Designing a nanobody against ribosomal protein bS20

The target is bS20, a protein of the small ribosomal subunit, from Nitrospirota. Its sequence, which may cover just one domain, is: MPVVHKSTIRRARQSVKRHDRNRATLGALKSLVKKVQAAVAEKKIEDATVSLRQATSALGKAVTKGVMKPNTASRRIARLTLHVNSLSASRS

The site is a mostly helical surface that mixes nonpolar, polar and positively charged side chains. The binder is a nanobody of 119 residues, with loops CDR1, CDR2 and CDR3 on a supporting framework. It starts as: EVQLVESGGGLVQPGGSLTLSCAASGFISDILFEAWYRQAPGKKRELVAGIINGRIPTYMDSVKGRFTISRDNAKNSVYLQMNSLRAEDTAVYYCATTYIVGYPVFEVWGQGTLVTVSS

Predicted starting complex, target first:
Amino acid sequence: MPVVHKSTIRRARQSVKRHDRNRATLGALKSLVKKVQAAVAEKKIEDATVSLRQATSALGKAVTKGVMKPNTASRRIARLTLHVNSLSASRS
Amino acid sequence: EVQLVESGGGLVQPGGSLTLSCAASGFISDILFEAWYRQAPGKKRELVAGIINGRIPTYMDSVKGRFTISRDNAKNSVYLQMNSLRAEDTAVYYCATTYIVGYPVFEVWGQGTLVTVSS
Repeated sequence: MPVVHKSTIRRARQSVKRHDRNRATLGALKSLVKKVQAAVAEKKIEDATVSLRQATSALGKAVTKGVMKPNTASRRIARLTLHVNSLSASRS
Repeated sequence: EVQLVESGGGLVQPGGSLTLSCAASGFISDILFEAWYRQAPGKKRELVAGIINGRIPTYMDSVKGRFTISRDNAKNSVYLQMNSLRAEDTAVYYCATTYIVGYPVFEVWGQGTLVTVSS
């Protein structure tokens, strides 16, 4: 086996750490999106509103970290907002 | 109740520029998403540009590098600077803002402003 230099090991550790953070970010985002959809399905307007705020913040963070393209995040926010708004419109 | 008023539409030649403005009446806090949409005749409304949490601008691919979305917090206004306009940019442009007061999510829309790009 070739000898691995200290700088190579440090770069490999940093790459793994970054990959794990990105996977956790996407996993947390997926969970928040599911919470919004579940709250809408259960017609829990308070829970849906709180989850939408959390999901919107998580989508913005994902864009900032380079984990998600900006256009993808904005389209997701628009769709989630429509779902949550269906609870308000039905109450009119 | 908040109202959005768009302005800045008009007739412009290809390659020209326009600045659309969206002024909000009243105080808006806890803004989630601010956006410009457009709808051309016979087409579905499409998201052109948006600002996530008042900080992160986003753009559809066909307008990237030509359009710039921004907000002025002091004037409670959102702008869309449109440069290098093309005939396919012809549409009615709508602004929309999503915000929270208490628990209902509010989504308000402007009445629209027409942009015509024609030689």

Numbering is sequential along each chain and follows no antibody scheme. At the start, CDR1 lies against target L52, R53, S74 and I77, CDR2 reaches the region of target G60 and P70, and CDR3 meets the helices around target T49 and V84. Each trial edits the best design so far. All structures and binding effects here, however plausible, are computed rather than measured.

What happens when T58I replaces a threonine in CDR2? Predicted binding is stronger, and the edit is kept. The threonine rests on target P70 and hydrogen bonds to target S74. Isoleucine gives up that bond, stays against P70 and also reaches target V63. Elsewhere, binder Y103 loses its backbone hydrogen bond to target T49. Covering the nonpolar patch formed by valine and proline appears to be worth more than the lost bonds.

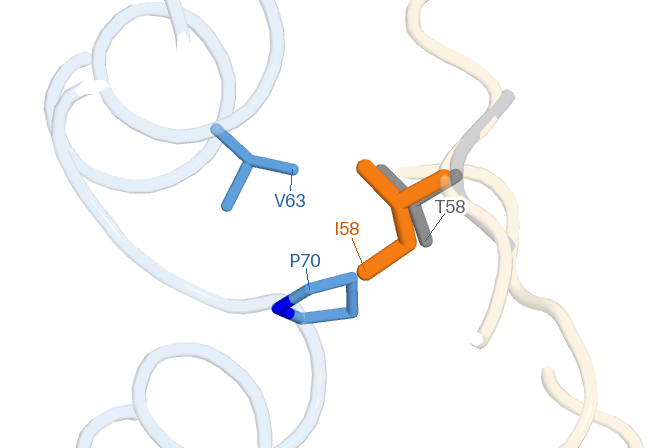
T58I beside target V63 and P70, with the old binder laid onto the new pose, the old side chain gray, the new one orange and target residues blue. Here and below, any dashes link polar atoms that lie close in one sampled model; the discussion ignores those that don't recur across predictions.

How does the design respond to F33M+R55D? Predicted binding is about the same, and the pair is not adopted. In CDR1, F33 lies against target S74 and I77, while methionine only grazes I77. In CDR2, R55 brushes target S57, and aspartate finds no lasting partner. Meanwhile, binder D30 and I31 gain backbone hydrogen bonds to target R53, and binder I56 meets target K61. These gains may offset the loss of the ring.

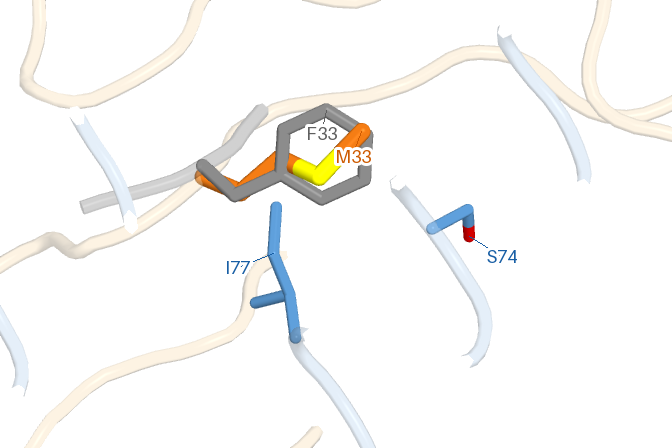
F33M, shown with target S74 and I77.

What about F33V+Y103T? The modelled interaction gets much weaker, so both edits are dropped. Binder F33 leans on target S74 and I77, and Y103 in CDR3 on target I45, but neither smaller replacement holds a steady contact. The binder shifts, separating its L47 from target P70 and its V105 from target T81 and N85. Shrinking both side chains may remove support for the pose, though the trial cannot divide the blame.

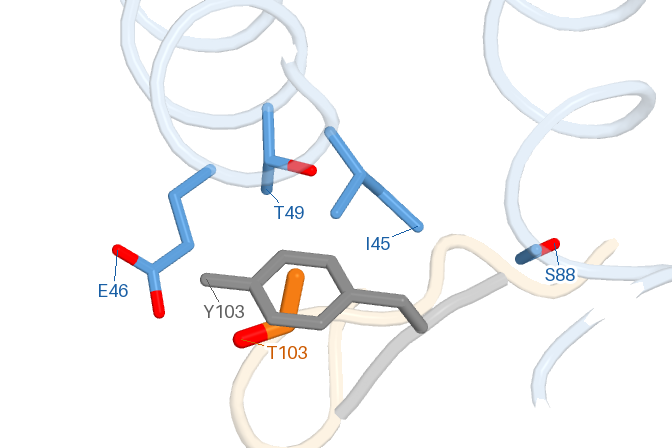
Y103T, shown with target I45, E46, T49 and S88.

Does I58V, which shortens a CDR2 side chain by one carbon, make a difference? It is expected to hurt, and isoleucine stays. Valine still touches target P70 but falls short of target V63. Binder I52 also loses target T56, while binder Y103 gains a hydrogen bond to target E46. Valine is close in size to the original threonine, and both miss V63, which suggests that reach matters here along with nonpolar character.

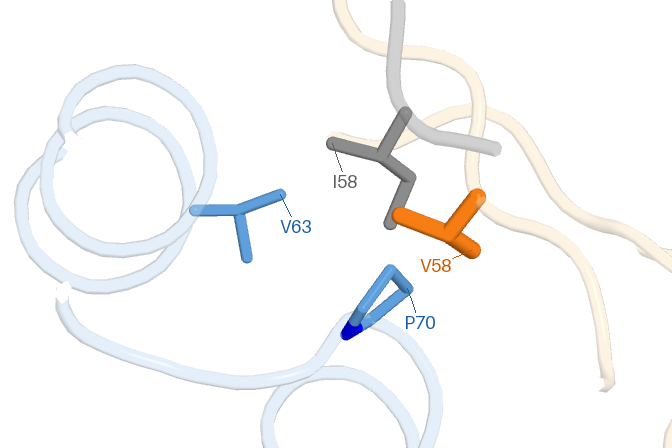
I58V beside target V63 and P70.

What comes of L32Y+P104I, in CDR1 and CDR3? The variant is inferior by the score and is set aside. Binder L32 sits against target L52 and R53. Tyrosine keeps L52, trades R53 for target T56 and hydrogen bonds to target T81. Binder P104 only skims target N85 and S88, whereas isoleucine settles on target R91. Binder F33 also loses target S74. New contacts evidently need not repay those displaced, although neither edit is tested alone.

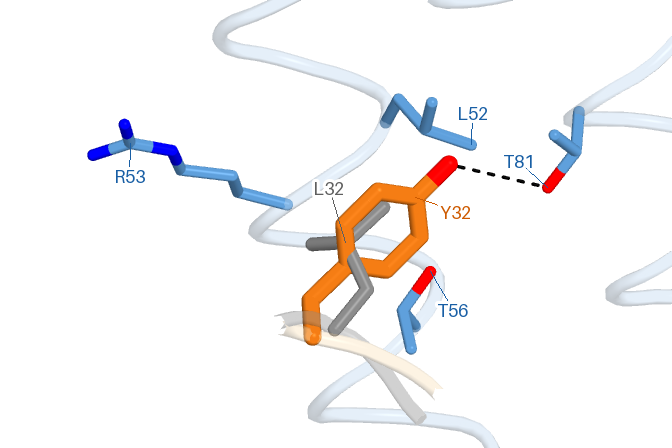
L32Y among target L52, R53, T56 and T81.

How does I52Y in CDR2 fare? Predicted binding is far weaker, and the edit is rejected. Isoleucine fits against target T56, G60 and I77. With tyrosine, the binder cannot be placed reliably, so there are no new contacts to interpret. A glycine lets a partner come very close to a helix, and a plausible inference is that the space over G60 is too tight for a large ring with a polar tip.

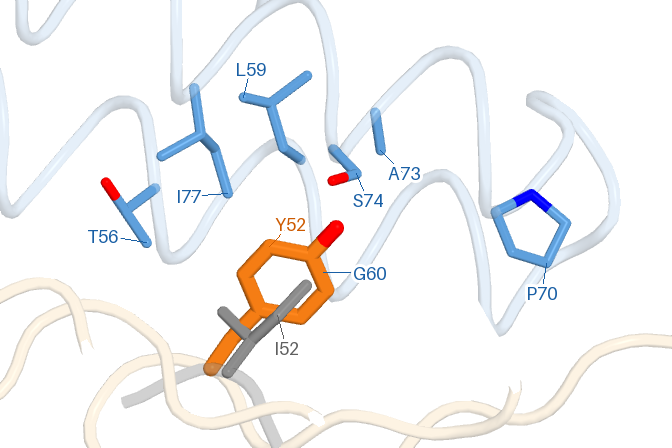
I52Y, with surrounding target residues including T56, G60, S74 and I77.

What does Y59M do in the same loop? It leaves the modelled interaction essentially unchanged and is not carried forward. Tyrosine and methionine both make only glancing contact with target P70. The neighbouring binder M60 comes to rest on target N71, with no evident benefit. Position 59 seems to lie at the margin of the interface.

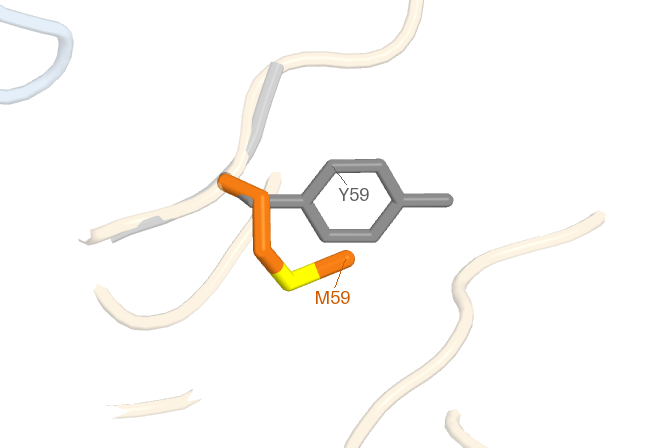
Y59M, with no target residue close enough to be drawn.

What follows from N53Y, also in CDR2? Predicted binding is weaker, so asparagine remains. It lightly touches target R53, T56 and S57, while tyrosine presses on S57. Binder L32 also gains target T56, and binder M60 gains target N71. These contacts do not explain the decline, though a small polar side chain may suit this polar stretch better.

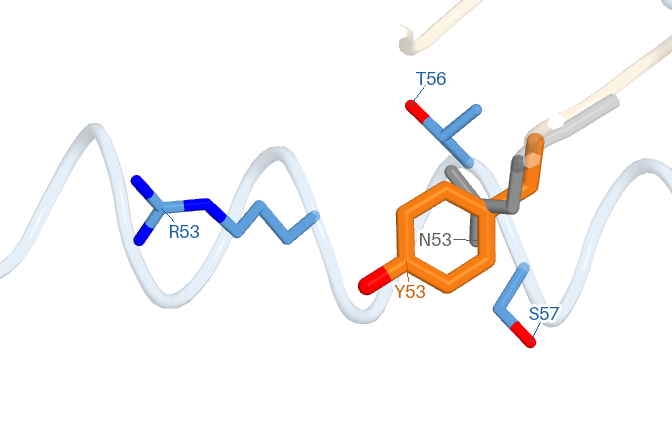
Binder N53Y near target R53, T56 and S57.

What if I58E puts a charge into CDR2? The edit is expected to hurt greatly and is discarded. Where isoleucine covers target V63 and P70, the glutamate variant yields no dependable pose. Burying a carboxylate against nonpolar groups carries a high cost in lost hydration, which is a likely cause. Threonine, valine and glutamate together point to a need for both sufficient length and hydrophobicity.

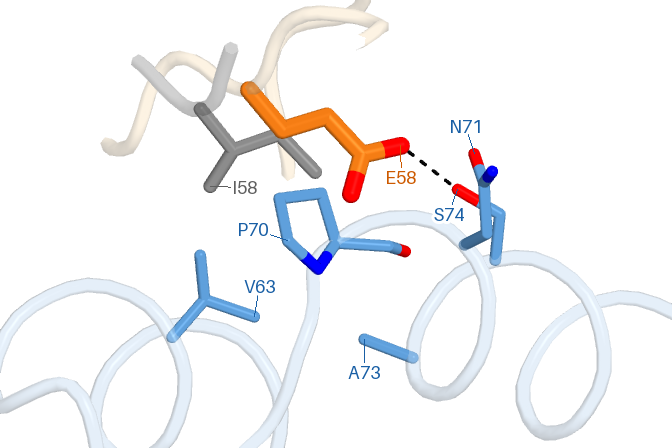
I58E with target V63, P70, N71, A73 and S74.

How does Y59L compare with the best design so far? The two are about level by the score, and tyrosine is retained. Leucine, like tyrosine, scarcely reaches target P70. Binder N53 gains a hydrogen bond to the backbone of target S57, and binder M60 meets target N71, without a clear effect. As with methionine, a sizeable nonpolar replacement appears to be tolerated.

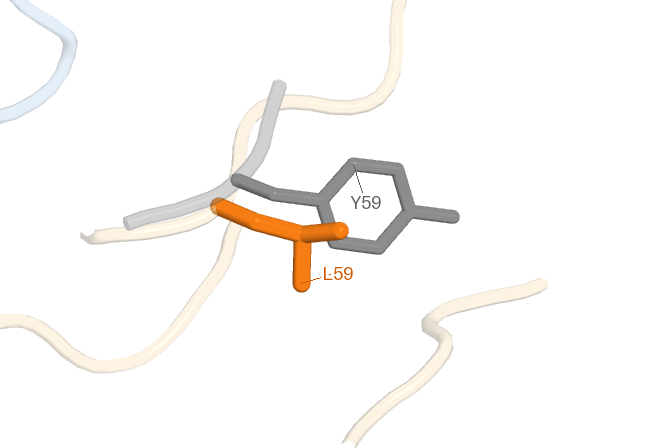
Y59L, with no target residue near enough to appear.

What is the effect of P57L+Y103G, in CDR2 and CDR3? The modelled interaction gets stronger, and both edits join T58I in the best design so far. Binder P57 has no stable contact, and leucine just grazes target T64. Binder Y103 rests on target I45, while glycine only brushes target I45, T49 and S88.

The clearer gains lie elsewhere. Binder N53 and the backbone of binder I31 form hydrogen bonds to target R53, and binder L32 reaches target T56. In exchange, binder F33, I52 and I58 lose target S74, G60 and P70, respectively. Removing a proline and adding a glycine can both loosen a backbone, so the loops may settle better around R53, but neither edit can be credited alone.

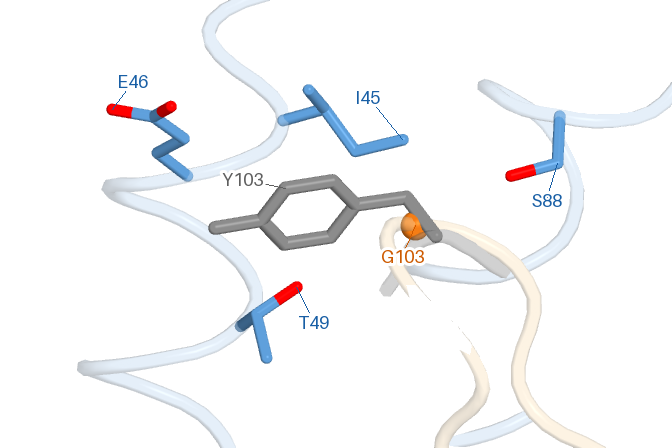
Y103G, shown with target I45, E46, T49 and S88.

Does I31Q in CDR1 change anything? Predicted binding holds about steady, and the edit is not taken up. Isoleucine and glutamine make the same backbone hydrogen bond to target R53. A contact made through the main chain can survive a change of side chain, which probably explains the tolerance.

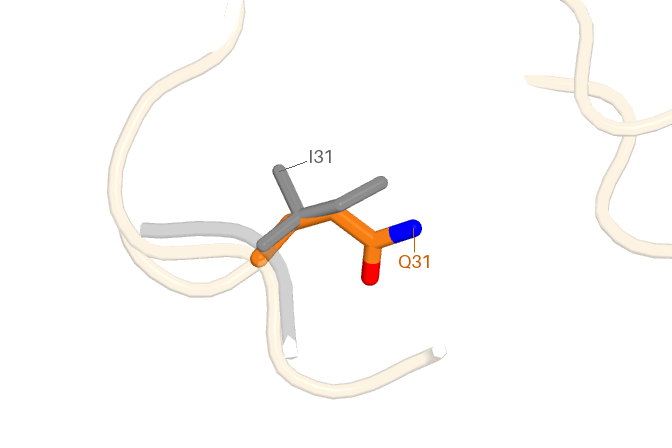
I31Q, with no target residue within drawing distance.

How do the two tyrosines of N53Y+V105Y perform? The variant is far inferior by the score, and neither is kept. Binder N53 now hydrogen bonds to target S57 and to both the side chain and backbone of target R53. Tyrosine replaces all this with simple packing against R53, and binder I31 loses its bond to that arginine too.

In CDR3, Y105 preserves the valine's contacts with target L52, T81 and N85, and adds packing on target T49 and a hydrogen bond to R53. Binder T98 also gains T81. The disrupted polar network is a plausible cause, consistent with N53Y alone, but the extra bulk at 105 may contribute.

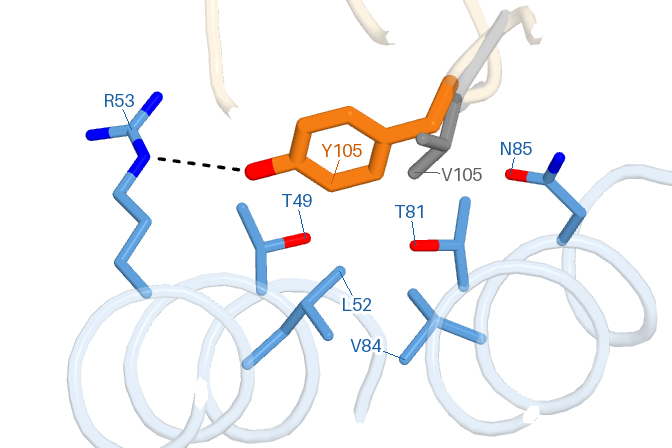
V105Y among target T49, L52, R53, T81, V84 and N85.

Where does I56A+Y59T in CDR2 lead? Predicted binding is much weaker, and the pair is dropped. Binder I56 spans target S57, G60 and K61, while alanine covers only G60. Threonine at 59, like tyrosine, hardly meets target P70. Binder I52, I58 and M60 gain some packing, but hydrogen bonds are lost from binder I31 and N53 to target R53, and from binder L47 to target N71. Earlier tolerance at 59 makes I56A the likelier cause, although threonine is untested there alone.

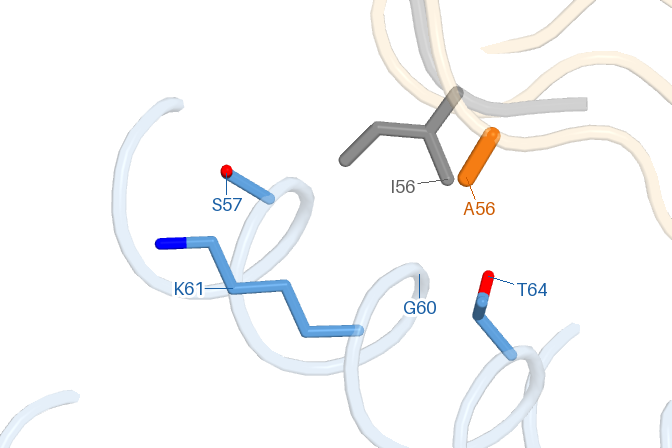
I56A beside target S57, G60, K61 and T64.

What does Y99W+P104R do in CDR3? The pair is expected to help, and both edits are kept. Neither tyrosine nor tryptophan at 99 holds a steady contact with the target, and arginine at 104 lies against target S88 as the proline now does. The visible gain is a backbone hydrogen bond from binder D30 to target R53. The edited residues' contacts do not explain the result, though an indirect effect on loop shape is possible.

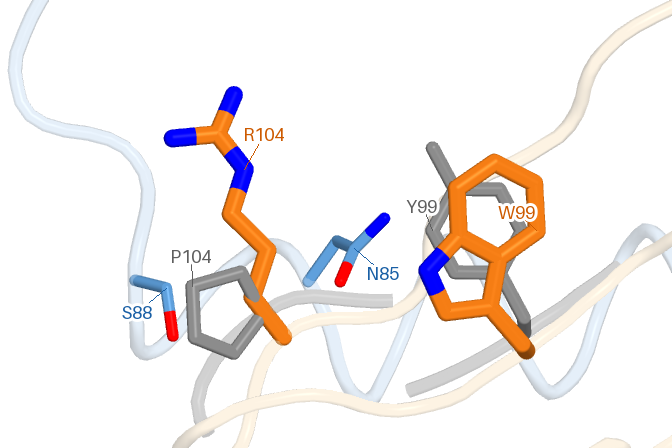
Y99W+P104R, shown with target N85 and S88.

What happens with G103S+V105Q in the same loop? The modelled interaction gets far weaker, and the edits are rejected. Binder G103 makes a backbone hydrogen bond to target S88, while V105 sits on target T81 and V84 and makes a backbone hydrogen bond to target N85. The variant has no trustworthy pose to compare. Serine may restrict the loop, or glutamine may be too long and polar for the valine's place, and the trial cannot separate these possibilities.

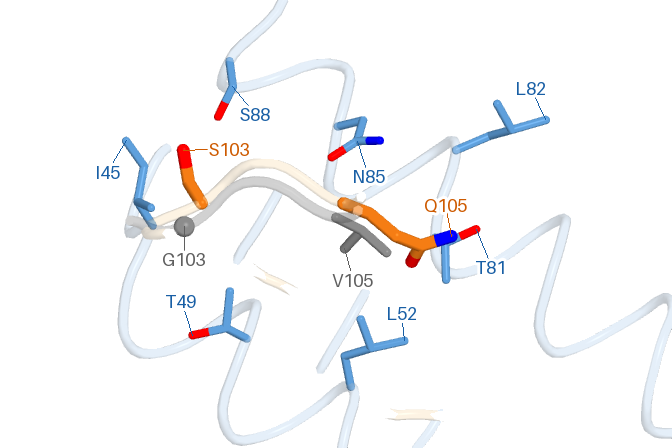
G103S+V105Q laid onto the earlier design's pose, with target residues including L52, T81, N85 and S88.

The best design overall carries P57L+T58I+Y99W+Y103G+P104R. Its predicted binding is far stronger than that of the starting design, and its interface is modelled with confidence. Its sequence is: EVQLVESGGGLVQPGGSLTLSCAASGFISDILFEAWYRQAPGKKRELVAGIINGRILIYMDSVKGRFTISRDNAKNSVYLQMNSLRAEDTAVYYCATTWIVGGRVFEVWGQGTLVTVSS

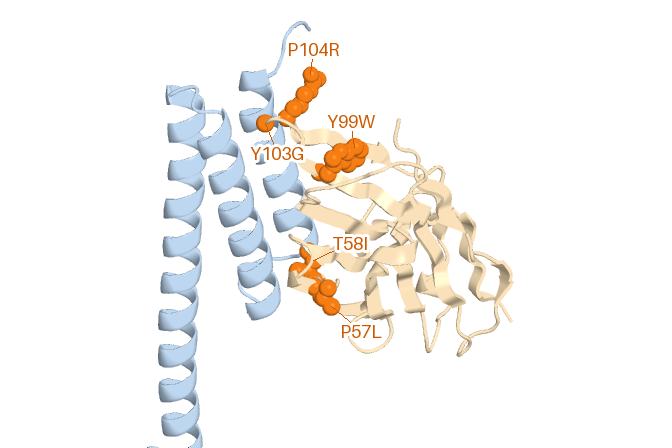
The whole final complex, with the target pale blue, the binder pale orange and side chains that differ from the start as orange spheres.

Against this target, the predictions favor well-fitted nonpolar side chains around a polar centre at target R53. Binder D30 forms a salt bridge with that arginine, while binder N53 and the backbone at 30 and 31 supply hydrogen bonds. Nearby, binder L32 covers target L52, R53 and T56, and binder F33 meets target I77. In CDR2, isoleucine is favored at 52 against target T56 and I77, at 56 across target S57, G60 and K61, and at 58 against target V63. Only T58I is isolated as a predicted improvement. Framework residues Y37 and L47 add support around target S74.

In CDR3, the predictions favor a compact valine at 105 against target T81 and V84, with backbone hydrogen bonds from V105 and G103 to target N85 and S88. Binder G103 is favored together with L57, and W99 together with R104, while positions 31 and 59 allow some variation. The predictions argue against tyrosine at binder 52 or 53 and against a shorter or negatively charged residue at 58. With less certainty, since these edits come in pairs, they also discourage tyrosine at 32, small side chains at 33 or 56, and bulky or polar ones at 105.